Engineer: The target is translation initiation factor IF-3 from Candidatus Bipolaricaulota: MRREFRVNEQIRSREVLLIDADGRSLGVHPVESALALARERGLDLVEVAPEANPVVCKIVDYGKYRYQLGKREKKQQKTSRLKEVKFTIQTGEHDFQTKLGRIREFLDAGHKVRVSVFFKGRQIIHIGKGEEILTRVTTETKDMARVDQEAVTKGRTLQMLLVPLPRKGGRNEDKDPQIVSEEV

The starting design is a 70-residue minibinder: SEAEAEQRFGEAATELAIMLYDGEFPLEAKRRQMRRVRRAHRPMEGERWARNFFRYLVRKLRRAEPEAAQ

Predicted structure:
Amino acid sequence: MRREFRVNEQIRSREVLLIDADGRSLGVHPVESALALARERGLDLVEVAPEANPVVCKIVDYGKYRYQLGKREKKQQKTSRLKEVKFTIQTGEHDFQTKLGRIREFLDAGHKVRVSVFFKGRQIIHIGKGEEILTRVTTETKDMARVDQEAVTKGRTLQMLLVPLPRKGGRNEDKDPQIVSEEV
Amino acid sequence: SEAEAEQRFGEAATELAIMLYDGEFPLEAKRRQMRRVRRAHRPMEGERWARNFFRYLVRKLRRAEPEAAQ
């Protein structure tokens, strides 16, 4: 549920700390005086910090401000997040296709995907089978992703990093987006 | 200048306040804006209204984080 700030006559405080349109503090004012000032400028009075004492209000064109913030953050929302999909050398064909589908879904949503093969006990001597799995995933996602980090061994896993390709029509990726390790 | 520092903090803090109230903004966007607010707050640390506004924003962001390590 989207909630909007209290605006104009919705503000219930008697006194407010008033921030002018340019970001300067105008000090503490009765709410009626702050409303009058906003109206003189054809702008809104927005309660931006309702729990502060005194509450903080800003003179601003709220609709324009909210729209510009939303536009900026939608552009930033393309900042990739890191997802992980794990295999084992025992992964059967049905399970492989299920996991491949998840990888493709994450890539289509704009996420980076760490694709891992986990080795139990002495299974690590079969690293070649893990490499085959990763090569197959690379081949079957080549239409929508590139390998950003080639397969490397890390402890009991063999892992690589896939990143989505730019879409036709100018979809952008952030340069070298931050890698967020969601290690548990 | 002091006027520029005040304007920069007031704008950055207001942006974060709106982002924190609006559920459309992801947590990472809020954290990114908080880093900007913190930077802009440093020259304003002597101003009581700026400290109060900044403390409110820090508290509000903490409430927006899921099961944050406390």
């Amino acid at each position: 549920m989207r909630r909007e700030f209290r605006v104009n006559e919705q503000i219930r405080s008697r006194e407010v700390l008033l921030i002018d349109a340019d970001g300067r503090s105008l000090g503490v004012h009765p709410v009626e005086s702050a409303l009058a000032l906003a109206r003189e400028r054809g702008l809104d009075l927005v309660e931006v910090a309702p729990e502060a004492n005194p509450v903080v209000c800003k003179i601003v064109d709220y609709g324009k401000y909210r729209y510009q913030l939303g536009k900026r953050e939608k552009k930033q929302q393309k900042t990739s997040r890191l997802k992980e999909v794990k295999f084992t050398i025992q992964t059967g064909e049905h399970d492989f296709q299920t996991k491949l589908g998840r990888i493709r879904e994450f890539l289509d949503a704009g996420h980076k995907v760490r694709v891992s093969v986990f080795f139990k006990g002495r299974q690590i001597i079969h690293i070649g089978k893990g490499e085959e799995i990763l090569t197959r995933v690379t081949t079957e996602t080549k239409d929508m992703a590139r390998v950003d980090q080639e397969a490397v061994t890390k402890g009991r896993t063999l892992q690589m990093l896939l990143v989505p390709l730019p879409r036709k029509g100018g979809r952008n990726e952030d340069k070298d987006p931050q890698i967020v390790s969601e290690e548990v | 200048s002091e006027a520029e520092a005040e304007q920069r903090f007031g704008e950055a803090a207001t942006e974060l306040a709106i982002m924190l109230y609006d559920g459309e903004f992801p947590l990472e966007a809020k954290r990114r804006q908080m880093r900007r607010v913190r930077r802009a707050h440093r020259p304003m640390e002597g101003e009581r209204w700026a400290r109060n506004f900044f403390r409110y924003l820090v508290r509000k962001l903490r409430r927006a984080e899921p099961e944050a390590a406390q």

Where does it sit?

Analyst: Binder helix 1 lies across target F5, V48, K58, Y65 and L69. The following loop and helix 2 meet the target helix around E73, while helix 3 reaches target L17, V56 and E51. All structures and outcomes here are computed, so they are plausible predictions that remain unmeasured.

Engineer: What does T to V at position 14 do?

Analyst: It is predicted to boost binding greatly, giving a new working design. In helix 1, T14 rests only against target K58, whereas V14 also reaches I19 and V48 as the binder shifts. Hydrophobic packing probably helps in this setting.

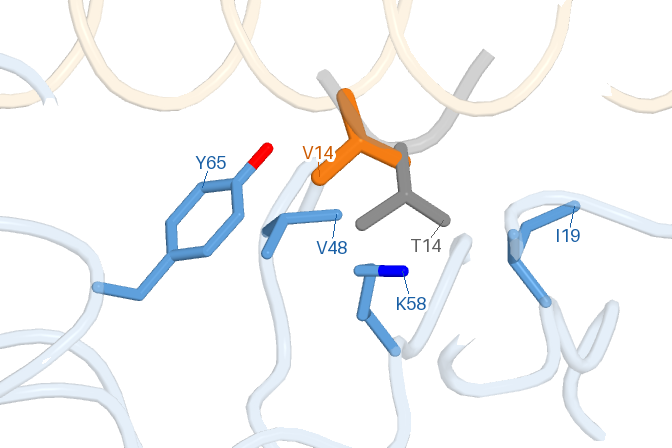
T to V at position 14, with the old side chain gray, the new one orange, and target I19, V48, K58 and Y65 blue. In every panel, a dashed line is a polar contact in that particular model; the text follows the consensus of the predictions, so the two can differ.

Engineer: And I to F at position 18?

Analyst: This is predicted to bind far more weakly, so I18 stays. The ring, on helix 1, trades target Y62 for V46, and binder E11 loses its bonds to target K58 and Y65. Among these neighbours, the extra bulk may displace the helix.

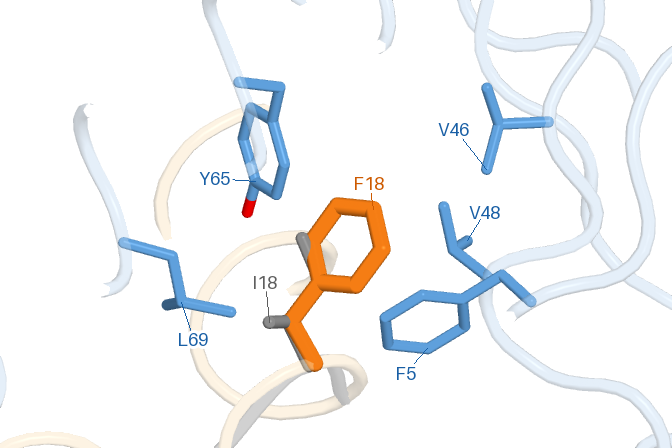
I to F at position 18, with target F5, V46, V48, Y65 and L69.

Engineer: What about E to D at position 6, I to F at 18 and D to E at 22?

Analyst: The predicted effect is negative, and none is kept. Binder D6 preserves a backbone bond to target S25, F18 loses target L69, and E22 gives up a salt bridge to target R2 while bonding to Y62. No single change can be blamed.

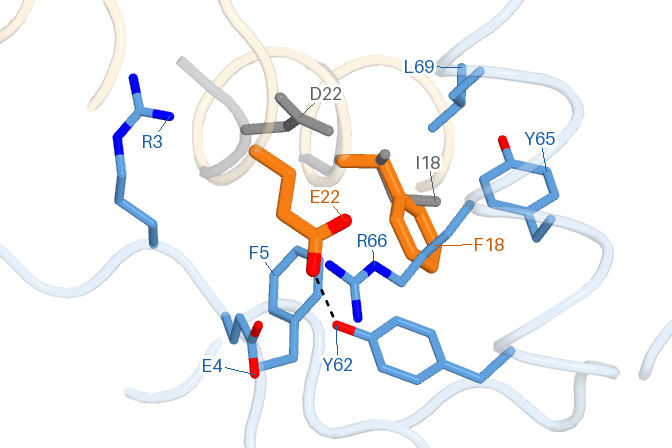
I to F at position 18 and D to E at 22, with target F5, Y62, Y65 and R66.

Engineer: G to S at position 10, E to A at 11 and E to D at 24?

Analyst: These are expected to reduce affinity and are dropped. Binder S10 bonds to the backbone of target G23, and D24 pairs with target R66, but A11 loses the glutamate's bonds to target G23, K58 and Y65. That loss may outweigh the gains.

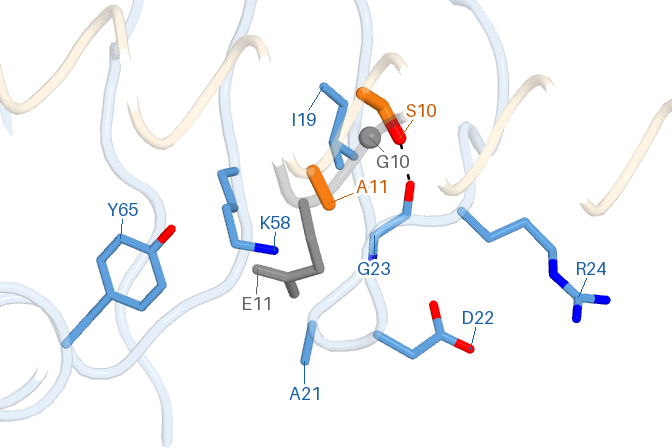
E to A at position 11 and G to S at 10, with target I19, G23, K58 and Y65.

Engineer: How about E to D at position 15, I to F at 18 and D to S at 22?

Analyst: This is predicted to bind far more tightly and becomes the working design. Binder D15 keeps the salt bridge to target R72 and hydrogen-bonds to Y65. F18 lies among target F5, Y62, Y65, R66 and L69. S22 exchanges salt bridges with target R2 and R66 for a backbone bond to R3. Shorter neighbours may let the ring settle, though the credit belongs to the set.

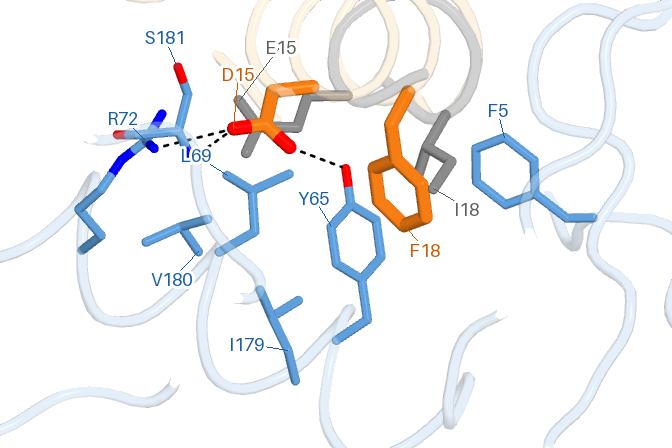
I to F at position 18 and E to D at 15, with target F5, Y65, L69 and R72.

Engineer: D to W at position 15 with A to N at 29?

Analyst: The pair is predicted to be strongly deleterious and is discarded. The binder cannot be placed reliably, so its new contacts are unknown. Tryptophan cannot replace D15's salt bridge to target R72, which may contribute.

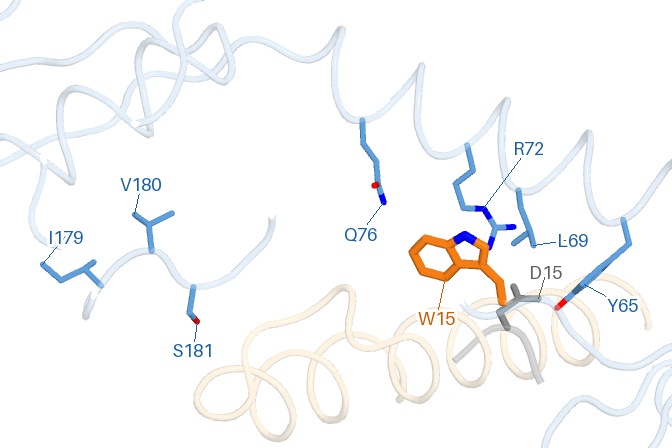
D to W at position 15, with target Y65, L69 and R72.

Engineer: What happens with F to W at position 18?

Analyst: It is predicted to diminish binding sharply, so F18 stays. Tryptophan touches the same target residues, but the binder moves: D15 and M19 leave target L69, and S22 loses its bond to target R3. The ring is probably too large.

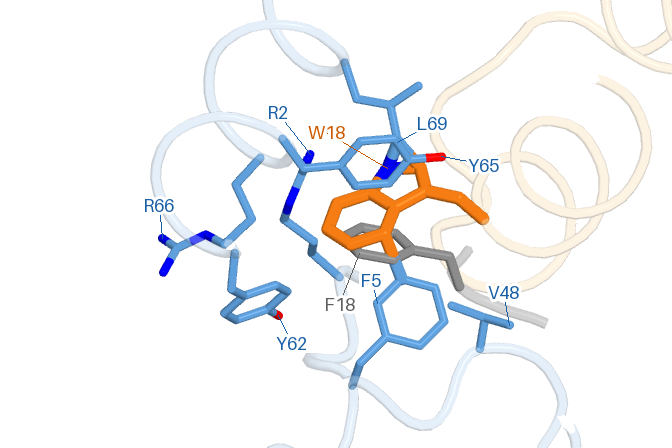
F to W at position 18, with target F5, Y62, Y65, R66 and L69.

Engineer: And A to L at position 12?

Analyst: That is predicted to be neutral and is not kept. Neither side chain makes lasting contact with the target from this helix 1 position, which may explain the tolerance.

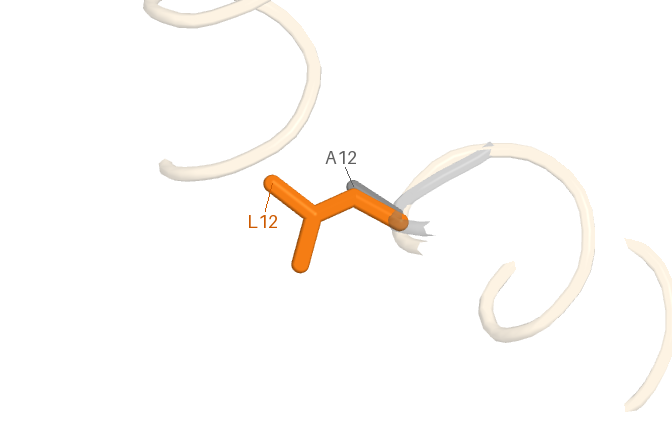
A to L at position 12, with no target residue near enough to draw.

Engineer: E to R at position 24?

Analyst: This is expected to reduce affinity greatly, so E24 remains. The binder loop loses its salt bridge to target R66 and puts a positive charge beside target R2. Repulsion plausibly drives the shift that takes F18 off target Y62 and R66.

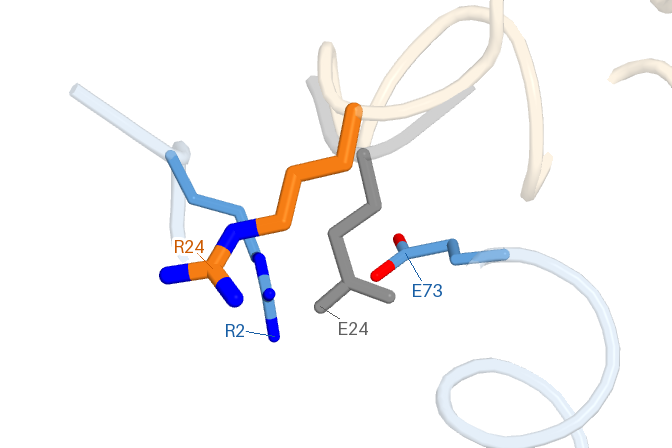
E to R at position 24, with target R2 and E73.

Engineer: What of A to D at position 29, R to S at 48 and L to M at 61?

Analyst: The predicted effect is strongly negative, and the working design stands. No dependable complex emerges. Binder A29 in helix 2 grazes target E73, so an aspartate might be repelled. R48 and L61 in helix 3 have no stable target contacts to offer an explanation.

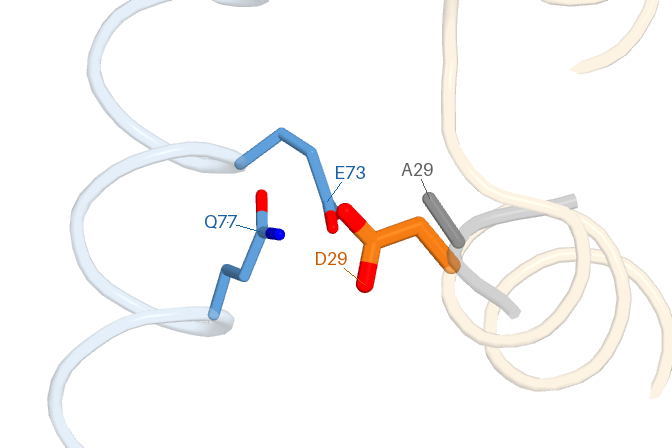
A to D at position 29, overlaid on the earlier pose, with target E73 and Q77.

Engineer: V to T at position 14 with P to E at 66?

Analyst: Together they are expected to enhance affinity, and both enter the working design. T14 retains valine's packing against target I19, V48 and K58 and adds a hydrogen bond to K58. The starting threonine lacks the I19 and V48 contacts, so reaching them may matter more than which residue does it. Position 66 in helix 3 stays off the target, and this trial cannot separate the changes.

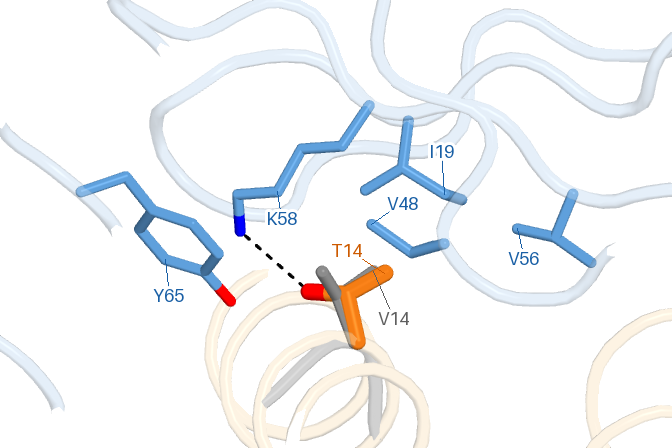
V to T at position 14, with target I19, V48 and K58.

Engineer: F to W at position 18, E to N at 28 and R to D at 31?

Analyst: This variant is predicted to bind far more weakly and is set aside. Its placement is uncertain. In helix 2, E28 only brushes the target and R31 holds no contact, so W18, unfavorable alone, is the likeliest cause.

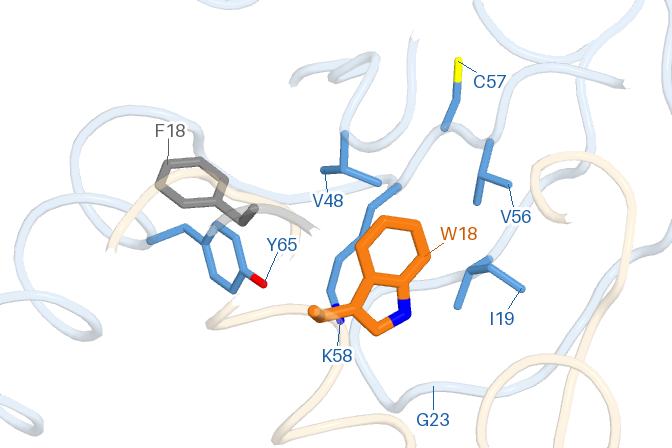
F to W at position 18, overlaid on the earlier pose, with target I19, V48, K58 and Y65.

Engineer: And E to D at position 24 alone?

Analyst: The predicted effect is neutral, and E24 stays. Either acid forms salt bridges with target R2 and R66, suggesting that charge matters more than length.

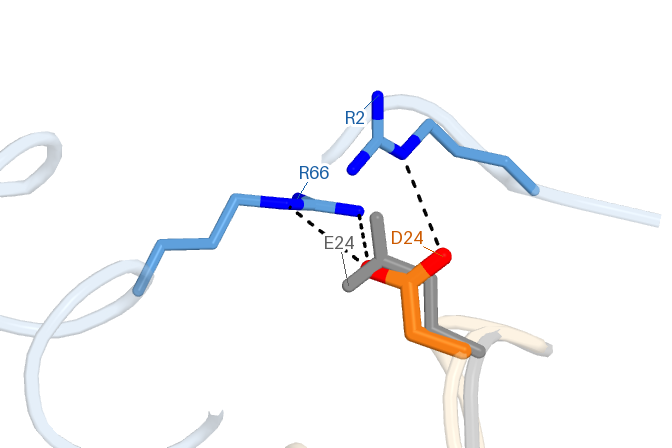
E to D at position 24, with target R2 and R66.

Engineer: D to Y at position 15, M to Y at 19 and F to Q at 25?

Analyst: They are predicted to diminish binding severely and are dropped. Without a trustworthy structure, the cause is unclear. The changes remove the acid facing target R72, enlarge a side chain beside E73, and replace the ring covering target L69 and G70.

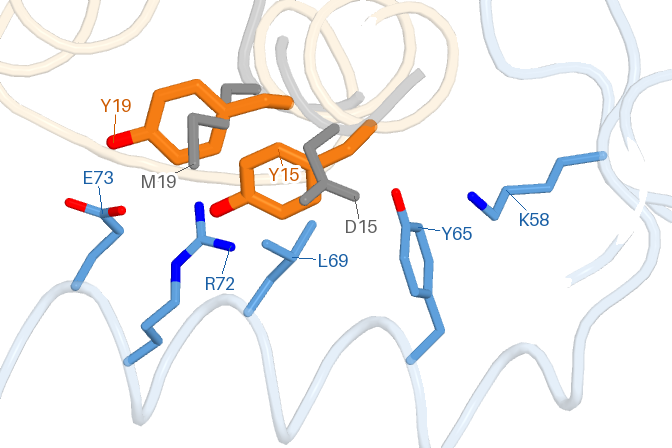
D to Y at position 15 and M to Y at 19, overlaid on the earlier pose, with target Y65, L69, R72 and E73.

Engineer: F to N at position 25, P to T at 26 and R to N at 36?

Analyst: This set is predicted to be strongly deleterious, and none carries forward. Binder N25 bonds to target E73 but loses the ring's contact with L69 and G70. T26 skims target E73, while N36 loses arginine's salt bridge to it. Lost packing and charge pairing may both matter.

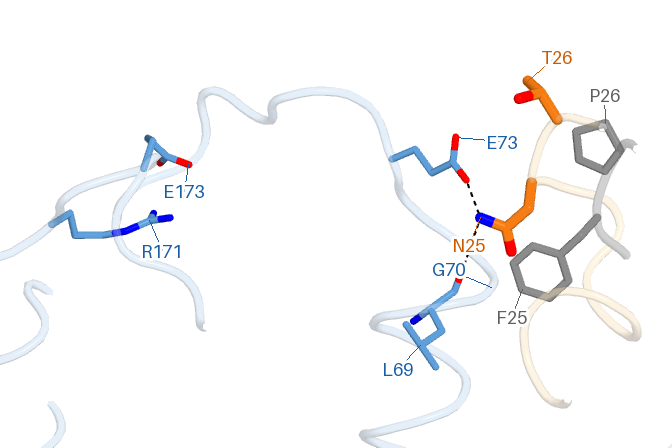
F to N at position 25 and P to T at 26, with target L69, G70 and E73.

Engineer: D to K at position 15, E to Q at 24 and Y to W at 56?

Analyst: These are expected to reduce affinity greatly and are not adopted. No reliable arrangement is predicted. Removing the acids facing target R72, R2 and R66 is a plausible cause, although enlarging Y56, which lies against target A49, E51 and A52, could contribute.

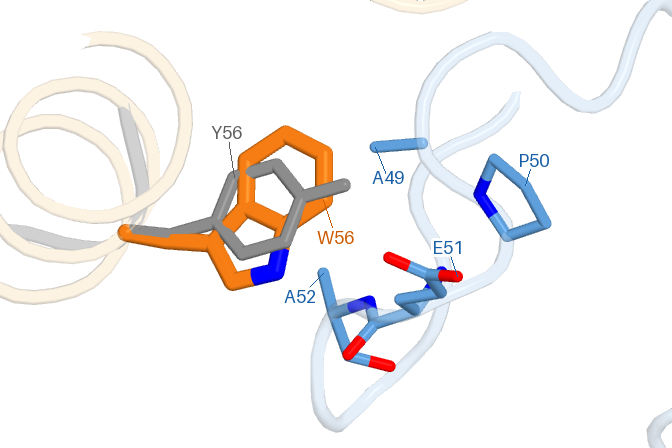
Y to W at position 56, overlaid on the earlier pose, with target A49, P50, E51 and A52.

Engineer: What does Y to V at position 21 do?

Analyst: It is predicted to leave binding about the same, and Y21 stays. Valine on helix 1 loses target R3 but still touches F5 and P50, so the ring seems dispensable.

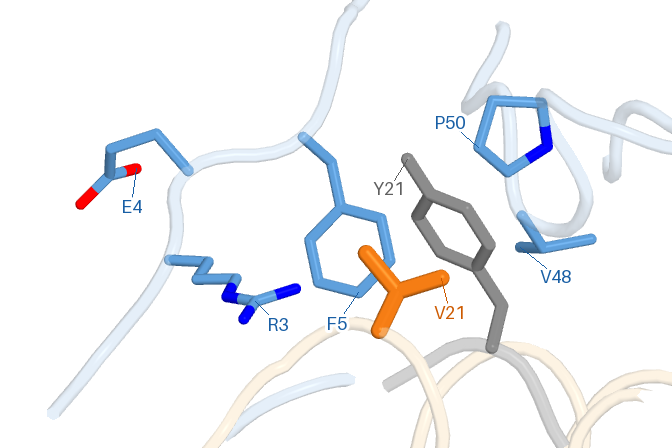
Y to V at position 21, with target R3, F5 and P50.

Engineer: Which design ranks highest overall?

Analyst: The one carrying E to D at position 15, I to F at 18, D to S at 22 and P to E at 66, with T14 as at the start. It is predicted to bind far more tightly than the starting design, through a confidently modelled interface: SEAEAEQRFGEAATDLAFMLYSGEFPLEAKRRQMRRVRRAHRPMEGERWARNFFRYLVRKLRRAEEEAAQ

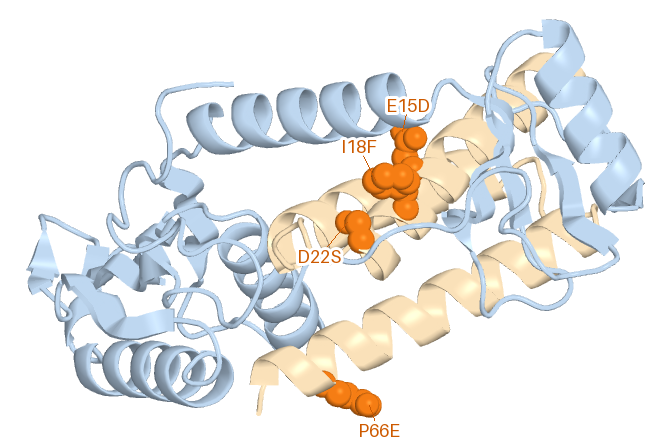
The final complex, with the target pale blue, the binder pale orange, and side chains that differ from the start as orange spheres.

Engineer: What does this target want from a binder?

Analyst: The predictions favor a small branched residue at binder position 14 that reaches target I19, V48 and K58. They favor phenylalanine at 18 against target F5, Y62 and Y65, but only alongside the short D15 and S22. Acids suit position 15, facing target R72, and position 24, facing target R2 and R66. Combined changes also suggest keeping F25 over target L69 and G70, and R36 near target E73. Binder positions 12 and 21 appear tolerant. The predictions disfavor tryptophan at 18, positive charge at 24, and sets that put a bulky or basic residue at 15.